The starting design is an antibody Fv set against a helical face of an immunity protein 63 domain-containing protein from Paenibacillus.

Target: MKNKNYYELFPGVLTKGYSNAESVYIEDDLFVFLRPAIKNGYEPFESFNRFEIPKENWVQIISGFVIIREYLYNHQTTELAEYIQPHFKTQTESFLKKYLKNRVLIDEIINDLITWIEEQLITNECITLIGL

Starting design: VH: DVQLKQSGPGLVQPSQSLSITCTVSGFLLMLKSIHWVRQSPGKGLEWLGVILLNGNRLYNAAFISRLTISKDNSKSQVFFKMNSLQANDTGIYYCGRDKAFVYIDYWGQGTSVTVSS VL: DIQMTQTTSSLSASLGDRVTISCRASQDVFQRLNWYQQKPDGTVKLLIYYASKLQSGVPSRFSGSGSGTDYSLTISNLEQEDIATYFCQQDRSTPWTFGGGTKLEIK

Structure prediction before any mutation:
Amino acid sequence: MKNKNYYELFPGVLTKGYSNAESVYIEDDLFVFLRPAIKNGYEPFESFNRFEIPKENWVQIISGFVIIREYLYNHQTTELAEYIQPHFKTQTESFLKKYLKNRVLIDEIINDLITWIEEQLITNECITLIGL
Amino acid sequence: DVQLKQSGPGLVQPSQSLSITCTVSGFLLMLKSIHWVRQSPGKGLEWLGVILLNGNRLYNAAFISRLTISKDNSKSQVFFKMNSLQANDTGIYYCGRDKAFVYIDYWGQGTSVTVSS
Amino acid sequence: DIQMTQTTSSLSASLGDRVTISCRASQDVFQRLNWYQQKPDGTVKLLIYYASKLQSGVPSRFSGSGSGTDYSLTISNLEQEDIATYFCQQDRSTPWTFGGGTKLEIK
Repeated sequence: MKNKNYYELFPGVLTKGYSNAESVYIEDDLFVFLRPAIKNGYEPFESFNRFEIPKENWVQIISGFVIIREYLYNHQTTELAEYIQPHFKTQTESFLKKYLKNRVLIDEIINDLITWIEEQLITNECITLIGL
Repeated sequence: DVQLKQSGPGLVQPSQSLSITCTVSGFLLMLKSIHWVRQSPGKGLEWLGVILLNGNRLYNAAFISRLTISKDNSKSQVFFKMNSLQANDTGIYYCGRDKAFVYIDYWGQGTSVTVSS
Repeated sequence: DIQMTQTTSSLSASLGDRVTISCRASQDVFQRLNWYQQKPDGTVKLLIYYASKLQSGVPSRFSGSGSGTDYSLTISNLEQEDIATYFCQQDRSTPWTFGGGTKLEIK
């Protein structure tokens, strides 16, 4: 059985007695492609912490997700690698090998994530990002 | 009840500028991208560009030198400006909302633009 | 740029007919293919997204199919309200591009 690390998105702020029933989880392999947009949209972000990220920062982050998708579709692997390369080169290479076979699925996952974030920000002023 | 309502002039003289305002309701403009598409008699539908959630723009290269898209989130308005219009710019201009930067799920009613000679 | 071609610009059919409108992309668009209906008054509605998924509120007589570079829209049991121009569009990459349209008339 393979164990995978996750990043968690929780709608709103963490409270005492928090329940993750409404949370969305992002596998490490996918997060490699999303991390640069998160860091650029929210400068304090670090991989192994938790952050209550405000709506305004998520607007920047989602716009970054759109750009990442454009790089993937246009086979701009140099631009994509420059965007993410310093931190996760080996994971990037493994994921890029799978990318050409799975582009429709990967695009659907990113679109579902963007949609979920947009929906949560209608009623929430932040989404908390939790890394392990 | 998502709506995109367009206003702006319908008759434009050659070499003048076209300005259209797309006023949105039923959703938060800051959370959506807004596209502009035109339809001309000779060329059908052409994608002109998009303003992203954060205000960044992507333009069709054919129009980038004369097209500006901007917005005011507090007024729920997107602004389209195209300079140096000529007769072949005559057509119907639409704004449209995407869903997570895929397909346009809601369209404005269109603004009919005639460039008189 | 990805070019979209609808070779049939105009199509006449009778009420109750089944019609199919074709669309070809200049390269694989990986199911990122949408269909729009433009009514004679200029209003535009999304019918089909992701090649085959029906937009909410669209009658089930509309369906989409295809893969790779070849896609089609099918209207079964044609009705008077289906008089419109139908456009395919790819959203795989910018610039987003449209087919030339197929005008459907009822004879």

Antibody residues are marked HC (heavy chain) or LC (light chain) and numbered sequentially along each; unmarked residues are the target's. The structures and binding outcomes are all predictions, with no experiments behind them.

HC CDR1 lies against Lys55, Glu118 and Leu121, HC CDR2 near Ser63, and HC CDR3 between Val66 and Ile114. The light chain covers Tyr73, Arg103 and Asp107. Each mutant is built on, and compared with, the best design so far: the template.

## Mutant 1

HC Lys32Val replaces a salt bridge to Glu118, and HC Asn54Asp alters a hydrogen-bonding partner of Gln60 and Ser63. Is this mutant predicted to bind more strongly?

Result: No, it appears to bind much more weakly. No reliable pose emerges. Valine cannot pair with glutamate, which may contribute.

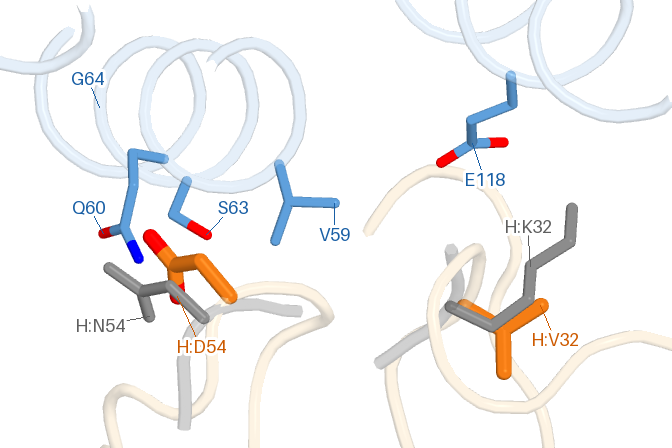
HC Lys32Val and Asn54Asp overlaid on the template's pose near Gln60, Ser63 and Glu118, with old side chains gray, new ones orange and target residues blue. Here and below, any dashes link polar atoms that lie close in one sampled model; the discussion ignores those that don't recur across predictions.

## Mutant 2

HC Ala100Thr enlarges a residue nestled against Asn111 and Ile114. LC Arg32Tyr and LC Arg92Tyr replace arginines touching Tyr73, the former also paired with Asp107. Is affinity likely to rise or fall?

Result: It is likely to fall sharply. The model cannot place the antibody confidently, perhaps partly because the Asp107 salt bridge is impossible.

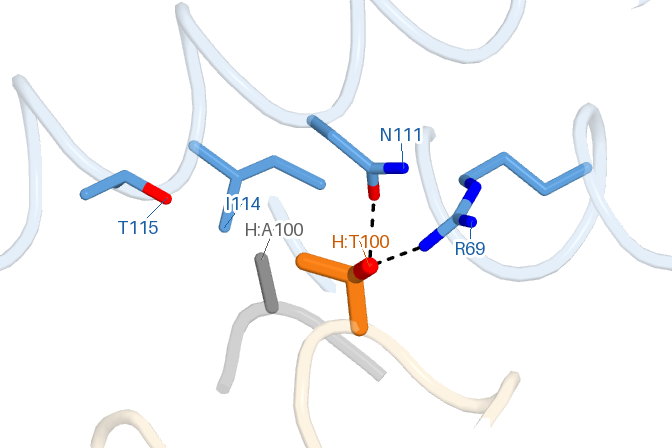
HC Ala100Thr beside Arg69, Asn111 and Ile114.

## Mutant 3

HC Lys32Asn changes Glu118's partner. HC Phe101Tyr and LC Phe30Tyr add hydroxyls to rings resting on Val66 and Glu70, and on Arg103, respectively. Is predicted affinity left intact?

Result: No, it drops. The pose is uncertain, though the lost charge opposite Glu118 is a plausible cause.

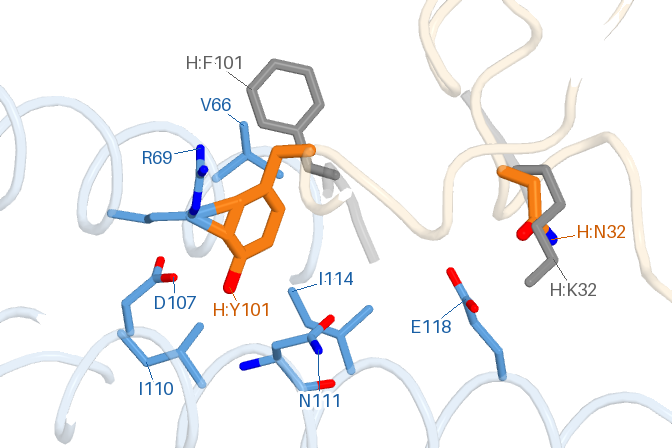
HC Phe101Tyr and Lys32Asn with Val66, Arg69 and Glu118.

## Mutant 4

HC Lys32Arg keeps the charge facing Glu118, HC Asn54Tyr adds bulk by Gln60 and Ser63, and LC Tyr50Met replaces a hydrogen bond donor to Asn111. Is this a predicted improvement on the template?

Result: No, it is a large step backward, without a dependable pose. Keeping that charge is not enough in this combination.

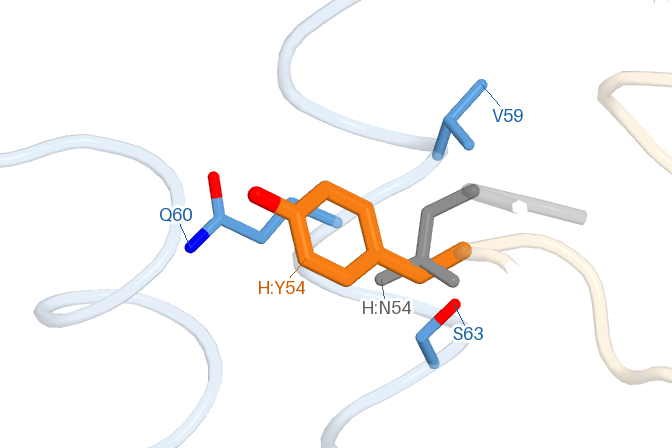
HC Asn54Tyr near Val59, Gln60 and Ser63.

## Mutant 5

HC Phe101Gly removes the ring lying on Val66 and Glu70. LC Gln31Glu changes a residue with no steady target contact. Is stronger binding predicted?

Result: Yes, it appears stronger, and this becomes the template. HC Gly101 only grazes the target, and LC Glu31 stays clear. The antibody shifts: HC Leu28 reaches Leu121, HC Met30 reaches Glu56, and HC Leu31 reaches Val59, while packing on Ser63, Asn111 and Arg103 is lost. Better seating of HC CDR1 may explain the gain.

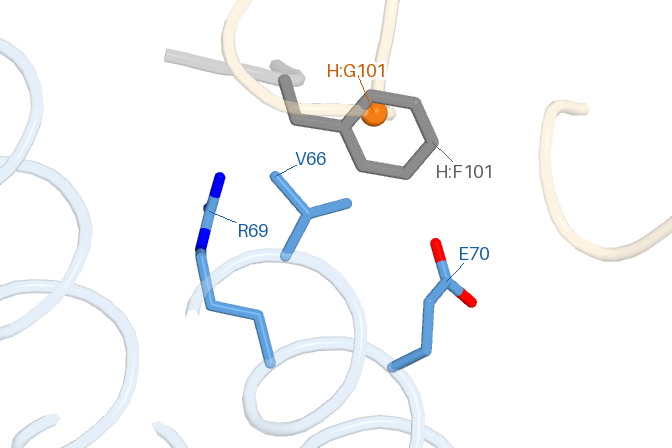
HC Phe101Gly beside Val66, Arg69 and Glu70.

## Mutant 6

HC Leu31Ile reshapes a residue touching Val59, Glu118 and Leu121. HC Gly101Lys adds a side chain near Val66. LC Arg32Gln neutralizes a residue now paired with Glu70 and resting on Tyr73. Is the mutant likely to gain or lose affinity?

Result: It is likely to lose a great deal. With no trustworthy pose, the missing salt bridge and altered hydrophobic fit are both suspects.

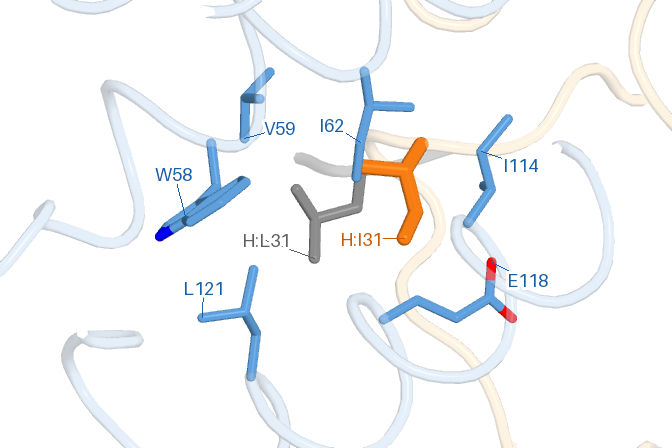
HC Leu31Ile among Val59, Ile62, Glu118 and Leu121.

## Mutant 7

HC Asn54Asp and HC Gly101Arg change residues that only brush the target, at Val59 and Ser63, and at Val66 and Glu70. HC Ile104Leu changes one without steady contact. Does predicted affinity hold?

Result: It actually rises greatly, giving a new template. HC Arg101 packs on Val66, while HC Asp54 and HC Leu104 remain peripheral. Covering that hydrophobic spot with arginine's long stem may help, but the contacts hardly explain so large a gain.

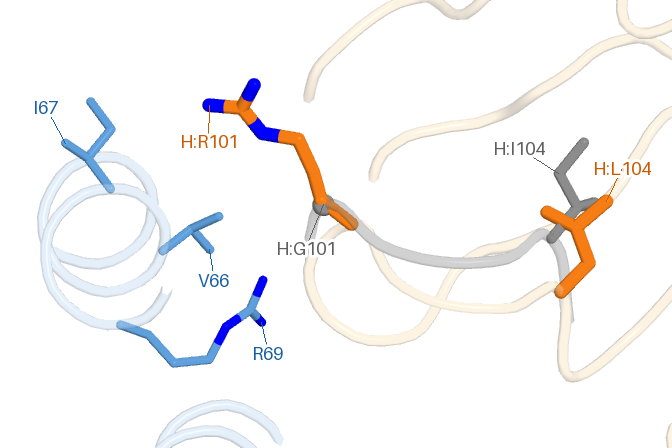
HC Gly101Arg and Ile104Leu with Val66, Ile67 and Arg69.

## Mutant 8

HC Leu53Asn makes a residue on Val59 and Ile62 polar. HC Arg101Tyr changes the cover over Val66, and LC Phe30Leu alters a residue whose backbone hydrogen-bonds to Tyr73. Does the model favor this over the template?

Result: Yes, it is an improvement, and all three replacements carry forward. HC Asn53 hydrogen-bonds to Ser63 and the Val59 backbone. HC Tyr101 covers Val66, LC Leu30 packs on Tyr73, and HC Ala100 regains Asn111. The new hydrogen bonds may help, though no replacement is tested alone.

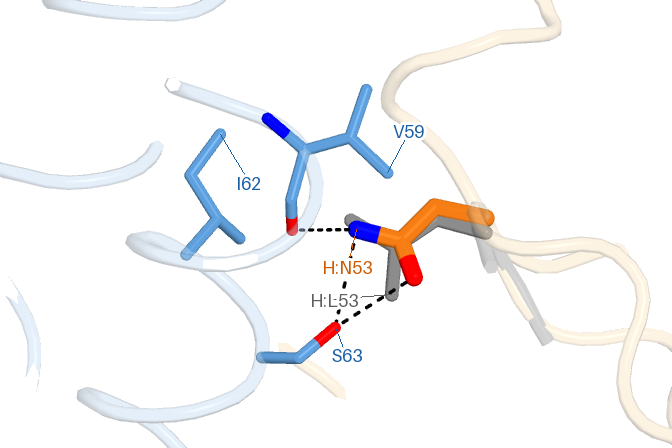
HC Leu53Asn beside Val59, Ile62 and Ser63.

## Mutant 9

HC Leu28Gly removes a side chain touching Lys55, Leu121 and Ile122. HC Asn53Ala removes the amide bonded to Val59 and Ser63. LC Tyr49Arg changes a framework residue hydrogen-bonded to Glu108. Is binding predicted to strengthen?

Result: No, it appears far weaker. Both shortened residues lose contact, and a new salt bridge from LC Arg49 to Glu108 apparently cannot compensate.

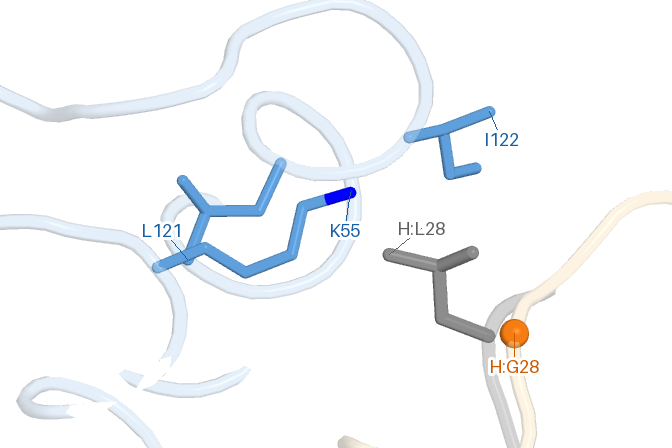
HC Leu28Gly near Lys55, Leu121 and Ile122.

## Mutant 10

HC Phe27Tyr and LC Val29Ile change residues skimming Ile122 and Tyr73, respectively. HC Ala100Thr enlarges the residue against Asn111 and Ile114. Is a gain or a loss more likely?

Result: A loss of affinity is likely. HC Thr100 adds hydrogen bonds to Arg69 and Asn111, but neighboring HC Lys99 loses its Asn111 packing and Asp112 salt bridge. The branched side chain may nudge the loop. HC Tyr27 remains marginal, and LC Ile29 loses contact.

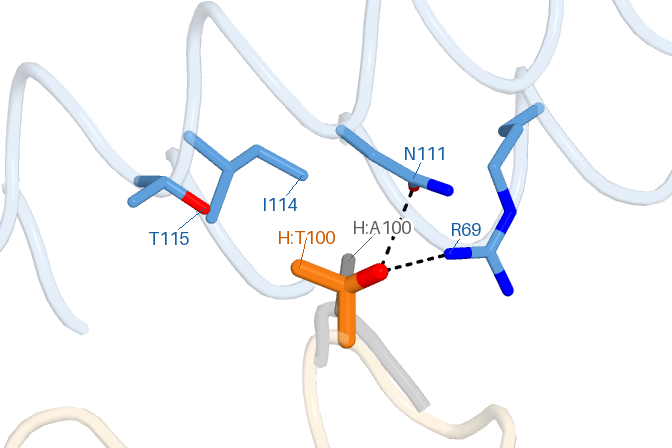
HC Ala100Thr with Arg69, Asn111, Ile114 and Thr115.

## Mutant 11

HC Leu31Phe puts a ring by Val59 and Leu121. LC Arg32Ser shortens the partner of Glu70 and Asp107. LC Tyr50Met replaces a ring lying across Val104, Asp107 and Glu108 and hydrogen-bonding to Asp107 and Asn111. Is modelled affinity preserved?

Result: No, it drops steeply. No convincing pose remains, plausibly because several anchors change together.

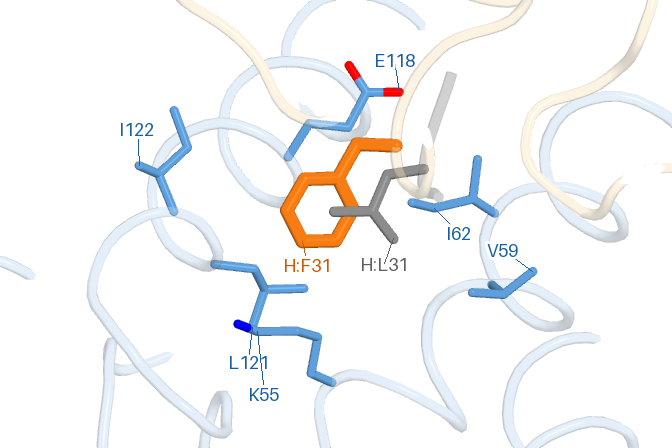
HC Leu31Phe overlaid on the template's pose near Val59, Glu118 and Leu121.

## Mutant 12

HC Asp54Leu changes a glancing contact with Val59 and Ser63. LC Arg32Val and LC Tyr50Ser shrink the residues bonded to Asp107. Is this predicted to beat the template?

Result: No, it is a major setback, and the pose is unresolved. The shorter side chains probably leave the acidic patch without partners.

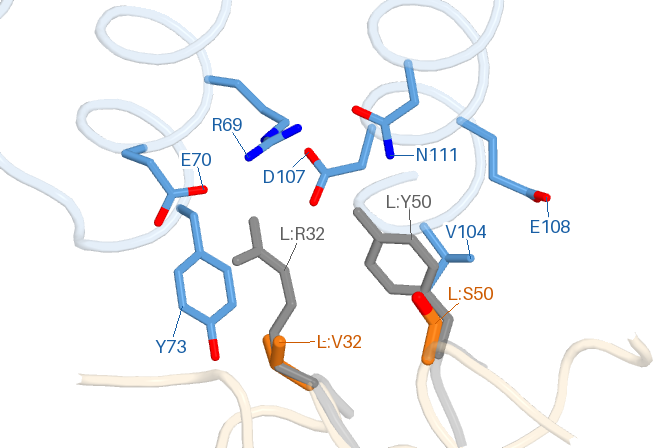
LC Arg32Val and Tyr50Ser overlaid on the template's pose near Glu70, Tyr73, Asp107 and Asn111.

## Mutant 13

HC Asp54Ser trims the residue near Val59 and Ser63, LC Leu30Ile reshapes the one on Tyr73, and LC Tyr50Asn replaces the ring spanning Val104, Asp107 and Glu108. Is tighter binding expected?

Result: No, it appears much weaker. LC Ile30 keeps Tyr73 and gains Arg103, and HC Ser54 stays marginal, but LC Asn50 scarcely reaches Asp107. Losing tyrosine's broad face and hydroxyl is the likeliest cost.

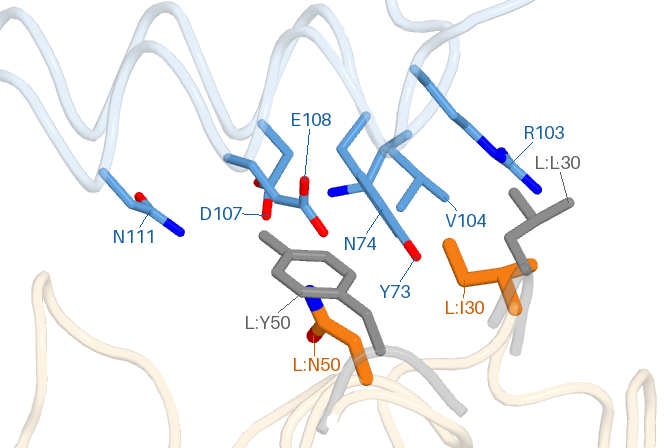
LC Tyr50Asn and Leu30Ile with Tyr73, Arg103, Val104 and Asp107.

## Mutant 14

HC Phe27Ser shrinks a residue grazing Ile122, HC Leu28Val shortens one on Lys55, Leu121 and Ile122, and HC Ala100Val enlarges the one against Asn111 and Ile114. Which way is affinity likely to move?

Result: It is likely to fall substantially. HC Ser27 loses contact, and HC Val28 keeps only Ile122. HC Val100 retains alanine's contacts, but HC Lys99 again loses Asp112, suggesting that branching next door displaces it.

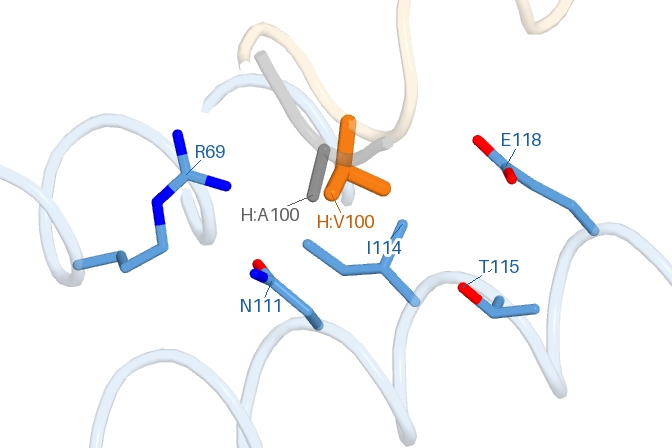
HC Ala100Val beside Arg69, Asn111 and Ile114.

## Mutant 15

HC Asn53Leu replaces the amide bonded to Val59 and Ser63, HC Tyr101Arg changes the cover on Val66, and LC Leu30Arg charges the residue on Tyr73. Does predicted affinity survive intact?

Result: No, it falls heavily, with no credible pose. This sequence differs from mutant 7 only in having arginine at LC 30, which implicates that residue, perhaps through repulsion from Arg103.

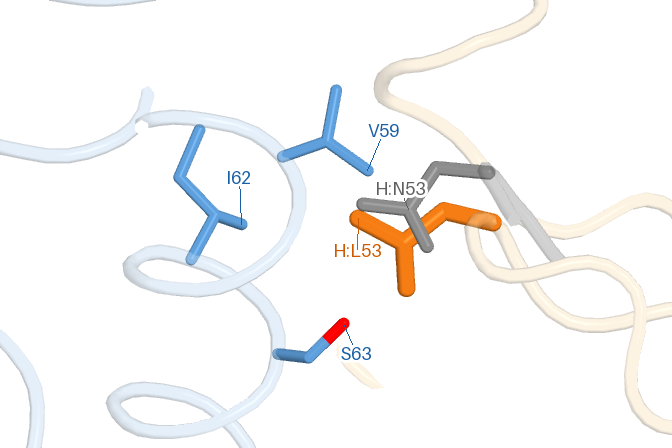
HC Asn53Leu near Val59, Ile62 and Ser63.

## What this target wants

Mutant 8 is the best overall, with a confidently modelled interface and much stronger predicted binding than the start. It carries HC Leu53Asn, Asn54Asp, Phe101Tyr and Ile104Leu, plus LC Phe30Leu and Gln31Glu.

Final design: VH: DVQLKQSGPGLVQPSQSLSITCTVSGFLLMLKSIHWVRQSPGKGLEWLGVILNDGNRLYNAAFISRLTISKDNSKSQVFFKMNSLQANDTGIYYCGRDKAYVYLDYWGQGTSVTVSS VL: DIQMTQTTSSLSASLGDRVTISCRASQDVLERLNWYQQKPDGTVKLLIYYASKLQSGVPSRFSGSGSGTDYSLTISNLEQEDIATYFCQQDRSTPWTFGGGTKLEIK

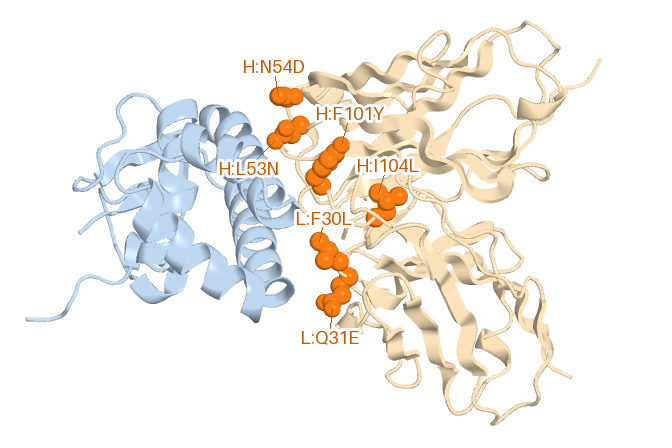
The final complex, with the target pale blue, the antibody pale orange and changed side chains as orange spheres.

The predictions favor leucines at HC 28 and 31 over the hydrophobic patch around Leu121, a hydrogen-bonding asparagine at HC 53, and a small alanine at HC 100. HC 101 is more adaptable, with tyrosine or arginine covering Val66.

They also favor positive partners for the target's acids: HC Lys32 for Glu118, HC Lys99 for Asp112, LC Arg32 for Glu70 and Asp107, and LC Lys53 for Glu108. LC 50 appears to need tyrosine's ring and hydroxyl, and LC 30 an uncharged, hydrophobic side chain by Tyr73.

Since the replacements came in groups, most of these preferences are inferences. They argue against trimming the leucines, branching HC 100, neutralizing the salt bridges, replacing LC Tyr50 or putting arginine at LC 30.